Researcher: The target is a HIT domain-containing protein: MRYSKPIAESNPFTLDPRLAHDTLRLGALDLCDVLLFDDSRYDWVILVPRVADCVELLDLDADQQILLATEIKYISERLKQRQPSAKLNIGALGNVVSQLHVHILLRHPDDPAWPGPVWGHSPAQRHSNDSAAQRLADFREFLF

The starting nanobody, numbered sequentially, is: EVQLVESGGGLVQAGGSLRLSCVASGIILRVSDIAWYRQPPGNERDWVATIGVLRIRYADSVKGRFTVSRDNAKNTLYLQMNSLEPEDTATYYCWDGFDKIWGQGTLVTVSS

The predicted pose of the binder on its target:
């Protein structure tokens, strides 16, 4: 499995600069980098498989697809445990950032975009530096 | 500044045991996928083991002999090496793939 041999890769994985700019780094799982989308209105996690040149889900091999599904389940369970009444939305949208990334976020009837999708609804409300630090510490505690 | 510092290397006789430490600063090991590598004299770095959130993985050559563990309170990663063989002689490194940071290494020499 390529994700278990990071140095031997001839074309190493690099996180897309737009994803890096728009997110806060939470940590890493076996396959994916774990990111928090920088919008204080939502509990919004993004998983990015550390696989070079990966654009579509089909670019992952069978073992990688199983591991991705396992990691989606892992994050989803922890988000739901924190807020059991929330609705999960899960999706991968590659029209702006083509690098494969999977959104996992909690939705509430009171959230700004409800009942529509969050994508394209309104500009993100970025965290302040102090708020970002508190959000990262909180999310790291319950996700890891 | 992210830094990884290995220690615990030394000379040990074949069949012996040794425990290596990797102390991290500037990162939280609990949320990181961190690996041990080794570089035998005159050779390339070889993957040894990785401790991840979901599972621990080992190279076939060390399975059953080496154990990786983590002490989150000390932000320290350990490599317990048992039943050491002369081919285990190498400089051992920690690797943080997330920040792309290597430690400086600690030398292990296994004598026959």
């Amino acid at each position: 499995m390529r994700y278990s041999k990071p140095i031997a890769e001839s074309n190493p994985f690099t996180l897309d600069p737009r994803l890096a700019h728009d997110t806060l780094r939470l940590g890493a799982l076996d396959l994916c980098d774990v990111l928090l989308f920088d919008d204080s209105r939502y509990d919004w996690v993004i998983l990015v498989p550390r696989v070079a040149d990966c654009v579509e889900l089909l670019d992952l091999d069978a073992d990688q697809q199983i591991l991705l599904a396992t990691e989606i389940k892992y994050i989803s369970e922890r988000l739901k445990q924190r807020q059991p009444s929330a609705k999960l939305n899960i999706g991968a949208l590659g029209n702006v950032v083509s690098q494969l990334h999977v959104h996992i976020l909690l939705r509430h009837p009171d959230d700004p975009a409800w009942p529509g999708p969050v994508w394209g609804h309104s500009p993100a409300q970025r965290h302040s530096n102090d708020s970002a630090a508190q959000r990262l510490a909180d999310f790291r505690e319950f996700l890891f | 500044e992210v830094q990884l510092v290995e220690s615990g290397g030394g000379l040990v006789q074949a069949g012996g045991s040794l425990r290596l430490s990797c102390v991290a600063s500037g990162i939280i090991l609990r949320v990181s996928d961190i690996a041990w590598y080794r570089q035998p004299p005159g050779n390339e770095r070889d993957w040894v083991a990785t401790i991840g959130v979901l599972r621990i993985r080992y190279a076939d050559s060390v399975k059953g002999r080496f154990t990786v563990s983590r002490d989150n309170a000390k932000n320290t990663l350990y490599l317990q090496m048992n039943s050491l063989e002369p081919e285990d002689t190498a400089t051992y490194y920690c690797w943080d793939g997330f920040d792309k940071i290597w430690g400086q290494g600690t030398l292990v020499t296994v004598s026959s």

Modeller: All structures and binding outcomes here are computational estimates, and none has been measured.

Researcher: What does D to A at position 33, in the binder's CDR1, do?

Modeller: The starting design has no reliable pose, so the aspartate's contacts are unknown. Predicted binding is far stronger, and this mutant becomes the incumbent. A33 makes a backbone hydrogen bond with target A28 and rests against L29. Removing a charge beside that leucine probably helps the backbones meet.

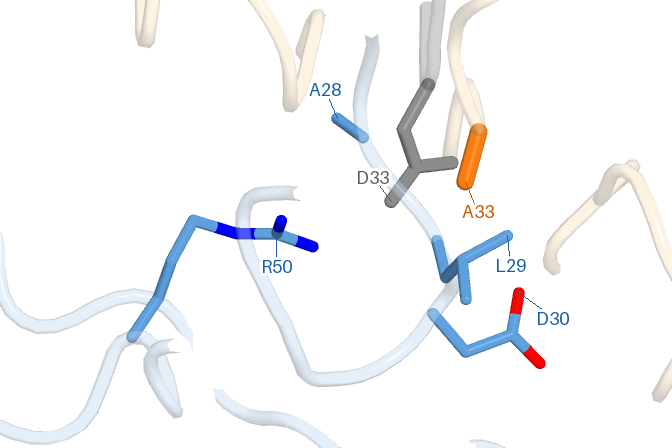
D to A at position 33, old side chain gray and new orange, with target A28, L29, D30 and R50 in blue. These views use one predicted model apiece and draw its polar contacts as dashes; the discussion ignores those that don't recur across predictions.

Researcher: And G to A at position 97, in CDR3?

Modeller: The glycine only grazes target A28, D33 and R50. Computed binding goes up, so alanine is kept. It makes the same faint contacts, which leaves the gain unexplained, though it may stiffen the loop.

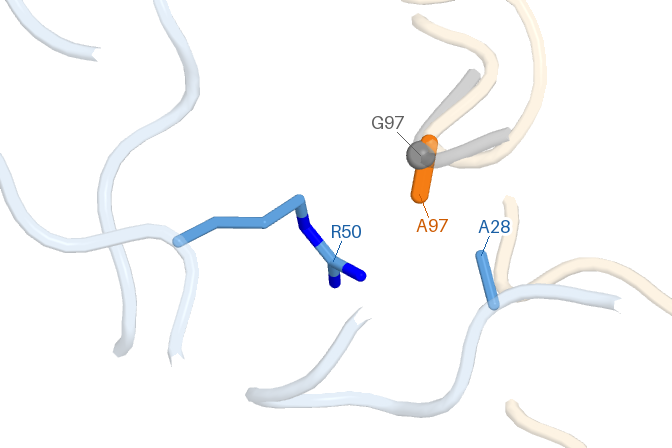
G to A at position 97, with target A28 and R50.

Researcher: What about L to I at position 54, in CDR2?

Modeller: Leucine lies against target L29 and Y74. Isoleucine is favored by the calculation and carried forward. It meets target T70, E71 and Y74, so its branching may fit that helix better. Binder T50 and R57 gain contact with target D30 and L67 respectively, while binder Y37 and W102 leave target P6 and A8.

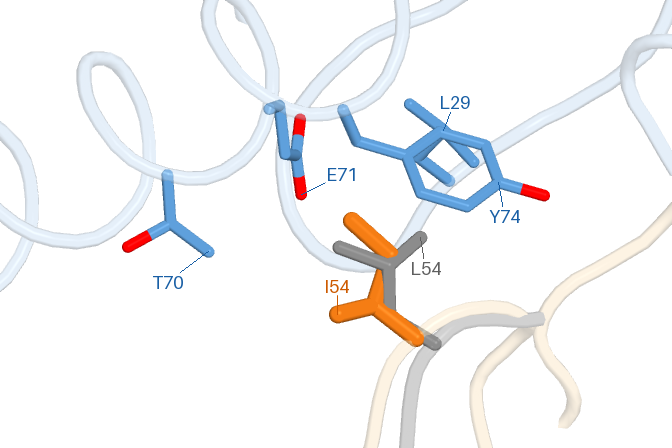
L to I at position 54, with target L29, T70, E71 and Y74.

Researcher: How does K to R at position 100 fare?

Modeller: This CDR3 lysine touches target F13 and forms a salt bridge with D33, near the positive R25. Predicted binding is about the same, and lysine stays. Arginine reproduces those interactions, including the possible repulsion.

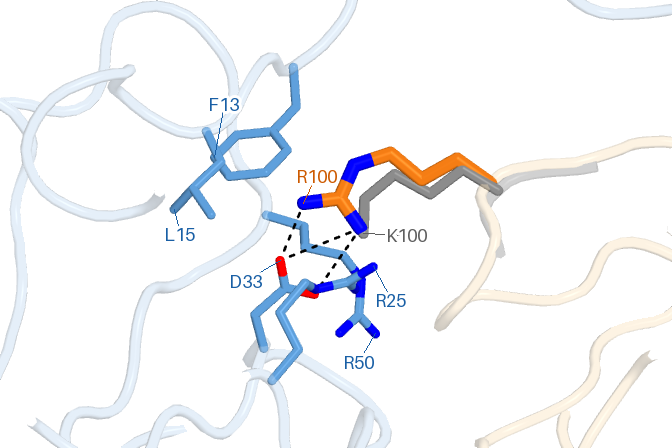
K to R at position 100, with target F13, R25 and D33.

Researcher: And V to S at position 53?

Modeller: Valine sits against target L29, Y74 and F144. Computed binding hardly moves, so the incumbent stands. Serine only brushes those residues, suggesting that close packing here is dispensable.

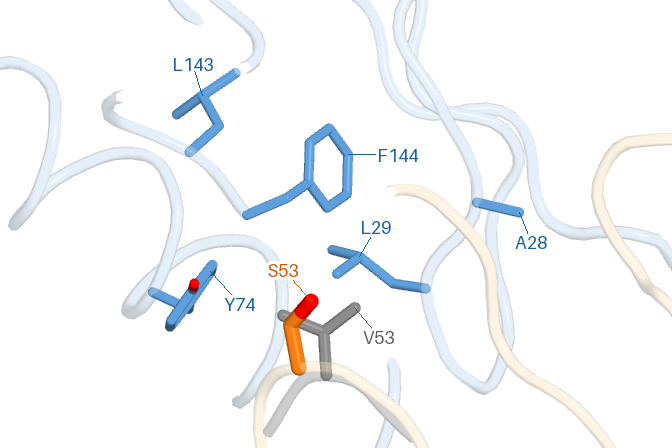
V to S at position 53, with target L29, Y74 and F144.

Researcher: Take V to T at position 31, I to W at 54 and D to T at 99 together.

Modeller: V31 touches target G27, R140 and F144 and bonds to A28's backbone. I54 lies along the helix, and D99 grazes target R25. Predicted binding is far weaker, and the mutant is dropped. The pose shifts: T31 loses G27, W54 loses E71, and T99 has no lasting contact. Binder T50 and R57 stop packing against target D30, which pairs with binder R55. Polarity at 31 or bulk at 54 could be responsible.

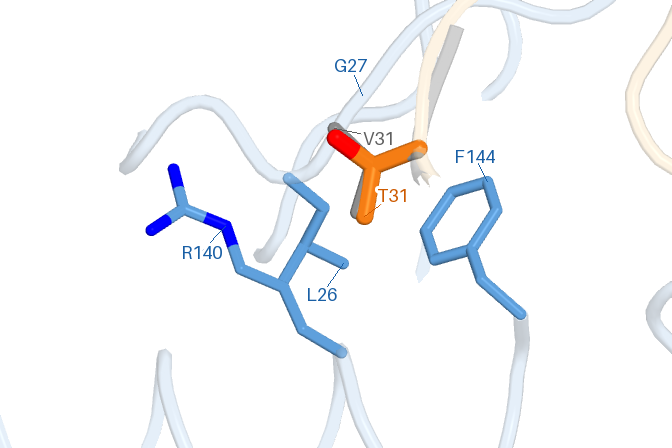
V to T at position 31, with target G27, R140 and F144.

Researcher: What of I to F at position 28, A to I at 97 and D to S at 99?

Modeller: The originals touch the target lightly: I28 at R140, A97 at A28, D33 and R50, and D99 at R25. The calculation strongly disfavors this mutant, so none is kept. F28 and S99 make no stable contact, while I97 presses against target A28 and R50. Its bulk may drive the accompanying pose shift, which adds some contacts but costs packing against target L29, D30 and L67.

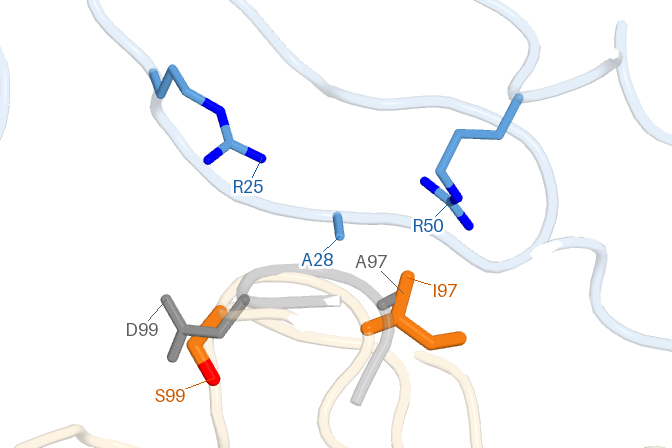
A to I at position 97 and D to S at 99, with target R25, A28 and R50.

Researcher: And V to I at position 31, S to T at 32 and V to I at 53?

Modeller: Both valines contact target F144 and nearby residues, while S32 skims target A28. This combination is expected to enhance affinity and becomes the incumbent. All three keep their partners, although binder R30 loses a hydrogen bond to F144's backbone and binder A33 leaves target L29. Larger side chains may fill the space better, but no single mutation can be credited.

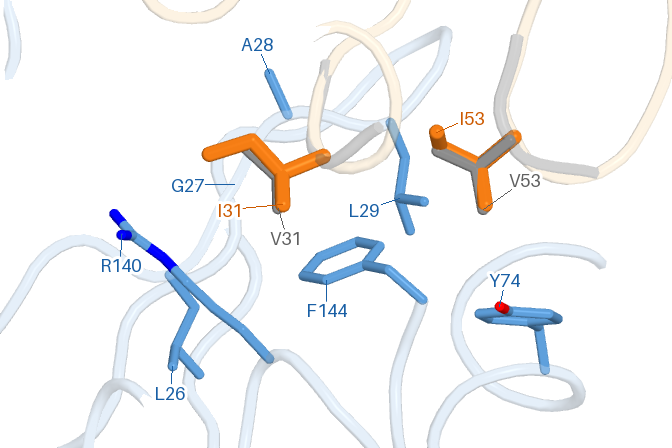
V to I at positions 31 and 53, with target G27, L29, Y74, R140 and F144.

Researcher: How about I to V at position 53, I to V at 54 and R to K at 57?

Modeller: The isoleucines cover target L29, F144 and the Y74 helix. R57 lies against target L67 and forms a salt bridge with D30. Computed binding goes down, leaving the incumbent in place. In a shifted pose, V53 keeps its partners, V54 retains only Y74, and K57 has no consistent contact. Binder R55 takes over D30 and L67, apparently without making up the loss.

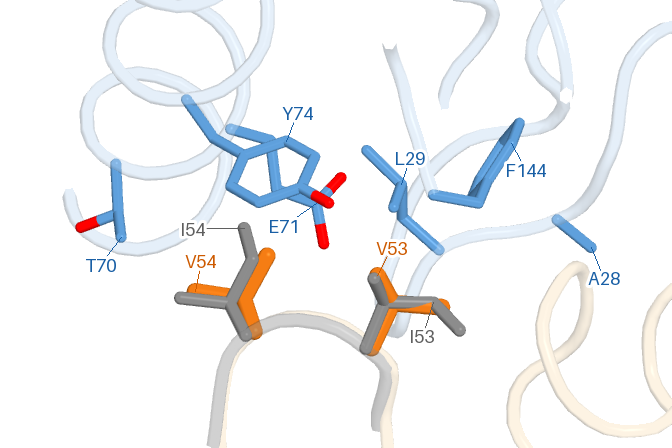
I to V at positions 53 and 54, with target L29, T70, E71, Y74 and F144.

Researcher: What does R to Y at position 30 do?

Modeller: The arginine hydrogen-bonds to the backbone of target R140. Expected affinity is essentially unchanged, so arginine remains. Tyrosine lies against target R140 and F144, perhaps an even trade for the bond.

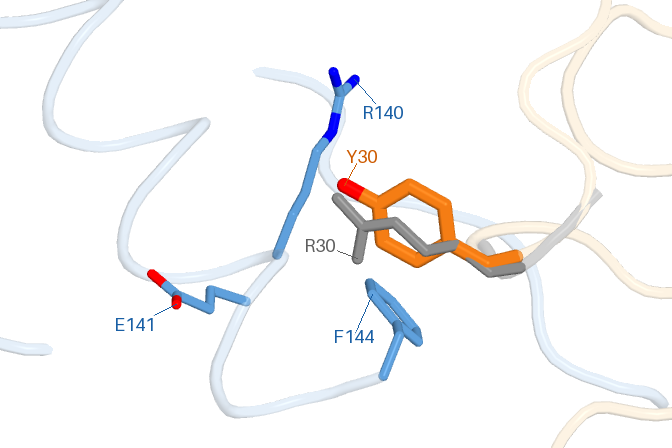
R to Y at position 30, with target R140, E141 and F144.

Researcher: And R to K at position 57 alone?

Modeller: Arginine engages target D30 and L67. With lysine, predicted binding is weaker, and the mutation is discarded. K57 touches target Y3 instead, and binder T50 also loses D30. Positive charge alone seems insufficient; arginine's reach and flat guanidinium group probably matter.

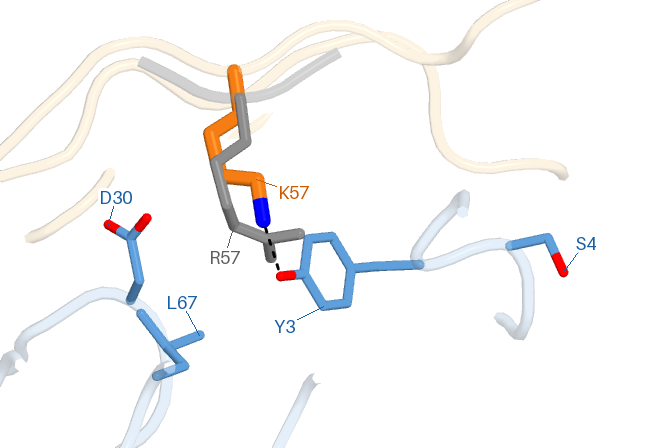
R to K at position 57, with target Y3, D30 and L67.

Researcher: What about K to R at position 100 on the present incumbent?

Modeller: Lysine still contacts target F13 and D33, near R25. The calculation has no clear preference, and lysine is retained. Arginine keeps those contacts but also nears the positive target R50, while binder W95 gains target I7. These effects may be small or may cancel.

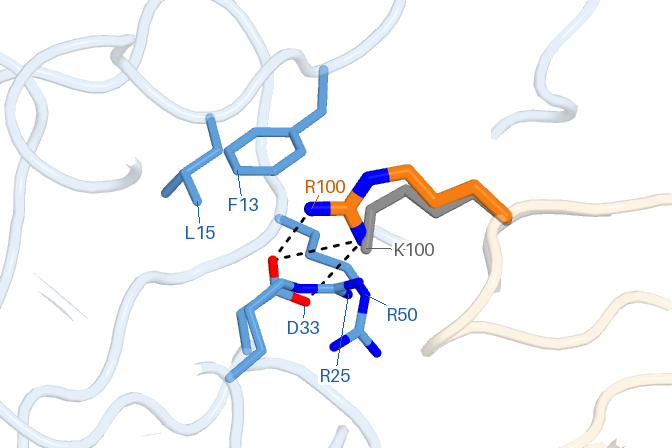
K to R at position 100, with target F13, R25, D33 and R50.

Researcher: And A to L at position 33?

Modeller: Alanine bonds to target A28, backbone to backbone. Leucine is expected to reduce affinity and is not adopted. It keeps that bond and reaches target L29 and D30, but binder T50 loses D30. The larger side chain may crowd its neighbour out.

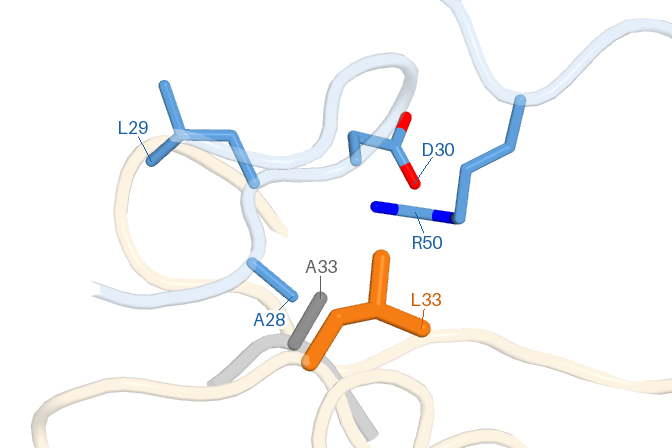
A to L at position 33, with target A28, L29 and D30.

Researcher: Consider R to K at position 30, T to N at 50 and F to L at 98.

Modeller: R30 bonds to target R140, and T50 touches target D30. F98 covers target R25 and G27, with a backbone hydrogen bond to R25. The mutant is disfavored by the calculation and set aside. K30 pairs with target E141, N50 hydrogen-bonds to D30, and L98 adds target A28. Binder D99 gains a salt bridge to R25, but I31 loses G27. The new polar contacts may not repay the cost of shedding water and losing packing.

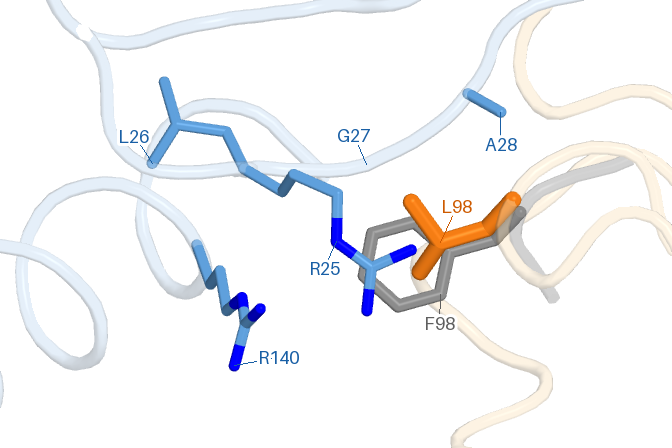
F to L at position 98, with target R25, G27 and A28.

Researcher: What happens with I to P at position 31?

Modeller: Isoleucine touches target G27, R140 and F144 and bonds to A28. Computed binding drops, so isoleucine stays. Proline preserves the backbone bond but loses G27, and binder R30 loses its bond to R140. The ring probably fills this site less well and constrains the loop.

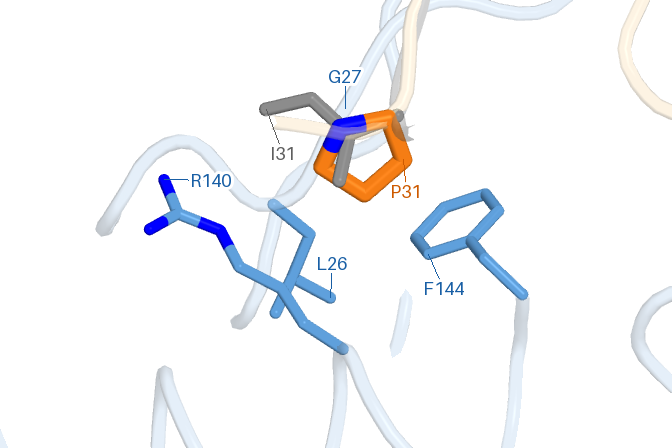
I to P at position 31, with target G27, R140 and F144.

Researcher: And R to K at position 30 by itself?

Modeller: Arginine holds the backbone of target R140. Predicted binding stays roughly level, and the incumbent is unchanged. Lysine forms a salt bridge with target E141 instead, and binder R45 gains one with target E9. So lysine alone probably does not explain the setback when it accompanies N50 and L98.

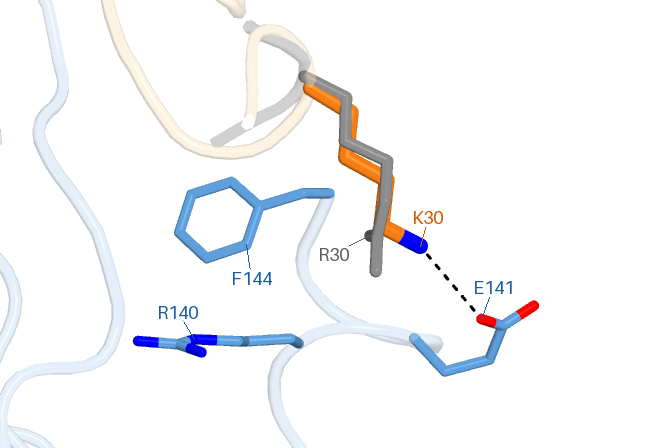
R to K at position 30, with target R140, E141 and F144.

Researcher: What about I to L at position 31, A to D at 97 and F to L at 98?

Modeller: I31 and F98 both contact target G27 and hydrogen-bond along its strand, while A97 skims target A28, L29, D33 and R50. Computed binding falls sharply, and the mutant is rejected. D97 gains a salt bridge with R50, but L31 and L98 both lose G27, and L98 loses its bond to target R25. CDR2 also loses packing against target D30 and L67. Poorer fit or a partly buried charge could contribute.

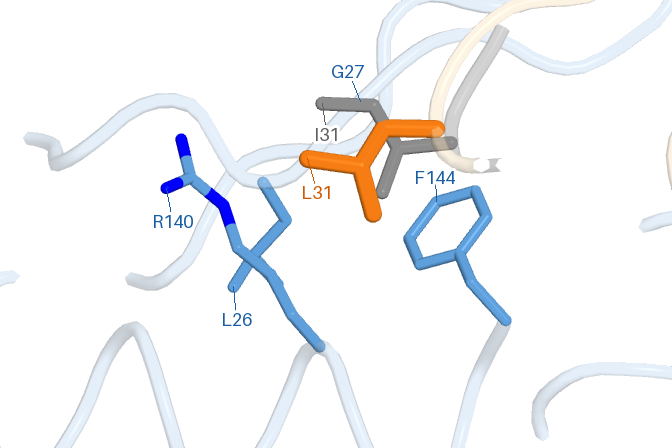
I to L at position 31, with target G27, R140 and F144.

Researcher: Which design is best overall?

Modeller: The incumbent carrying I31, T32, A33, I53, I54 and A97, which has a confidently modelled interface and far stronger predicted binding than the start: EVQLVESGGGLVQAGGSLRLSCVASGIILRITAIAWYRQPPGNERDWVATIGIIRIRYADSVKGRFTVSRDNAKNTLYLQMNSLEPEDTATYYCWDAFDKIWGQGTLVTVSS

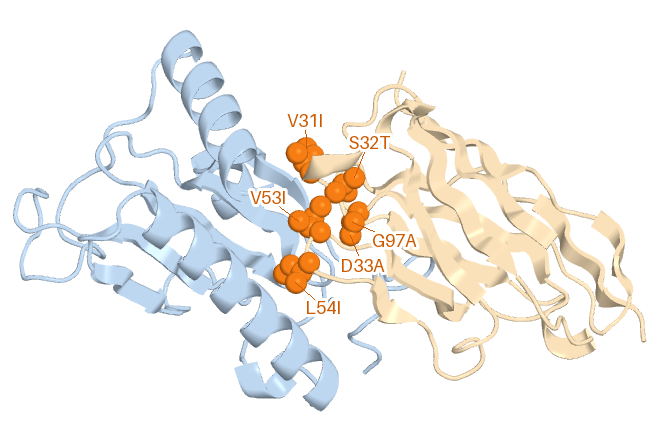
The whole final complex, target pale blue and binder pale orange, with side chains that differ from the start as orange spheres.

Researcher: What does this target want from a binder?

Modeller: The predictions favor backbone hydrogen bonds from binder positions 31, 33 and 98 to the target strand spanning R25 to A28. They prefer a small alanine at 33 and 97, with I31 and F98 covering target G27. In CDR2, they favor isoleucine at 54 against the Y74 helix and arginine at 57, which joins binder T50 at target D30. Either lysine or arginine at 100 pairs with target D33, and positions 30 and 53 tolerate some variety. Binder Y37, E44 and W95 contact the target's N-terminal loop, but their preferences are untested.

The predictions argue against aspartate or leucine at 33, proline at 31 and lysine at 57. Bulk or charge at 97 and tryptophan at 54 are also suspect, though they appear only alongside other mutations.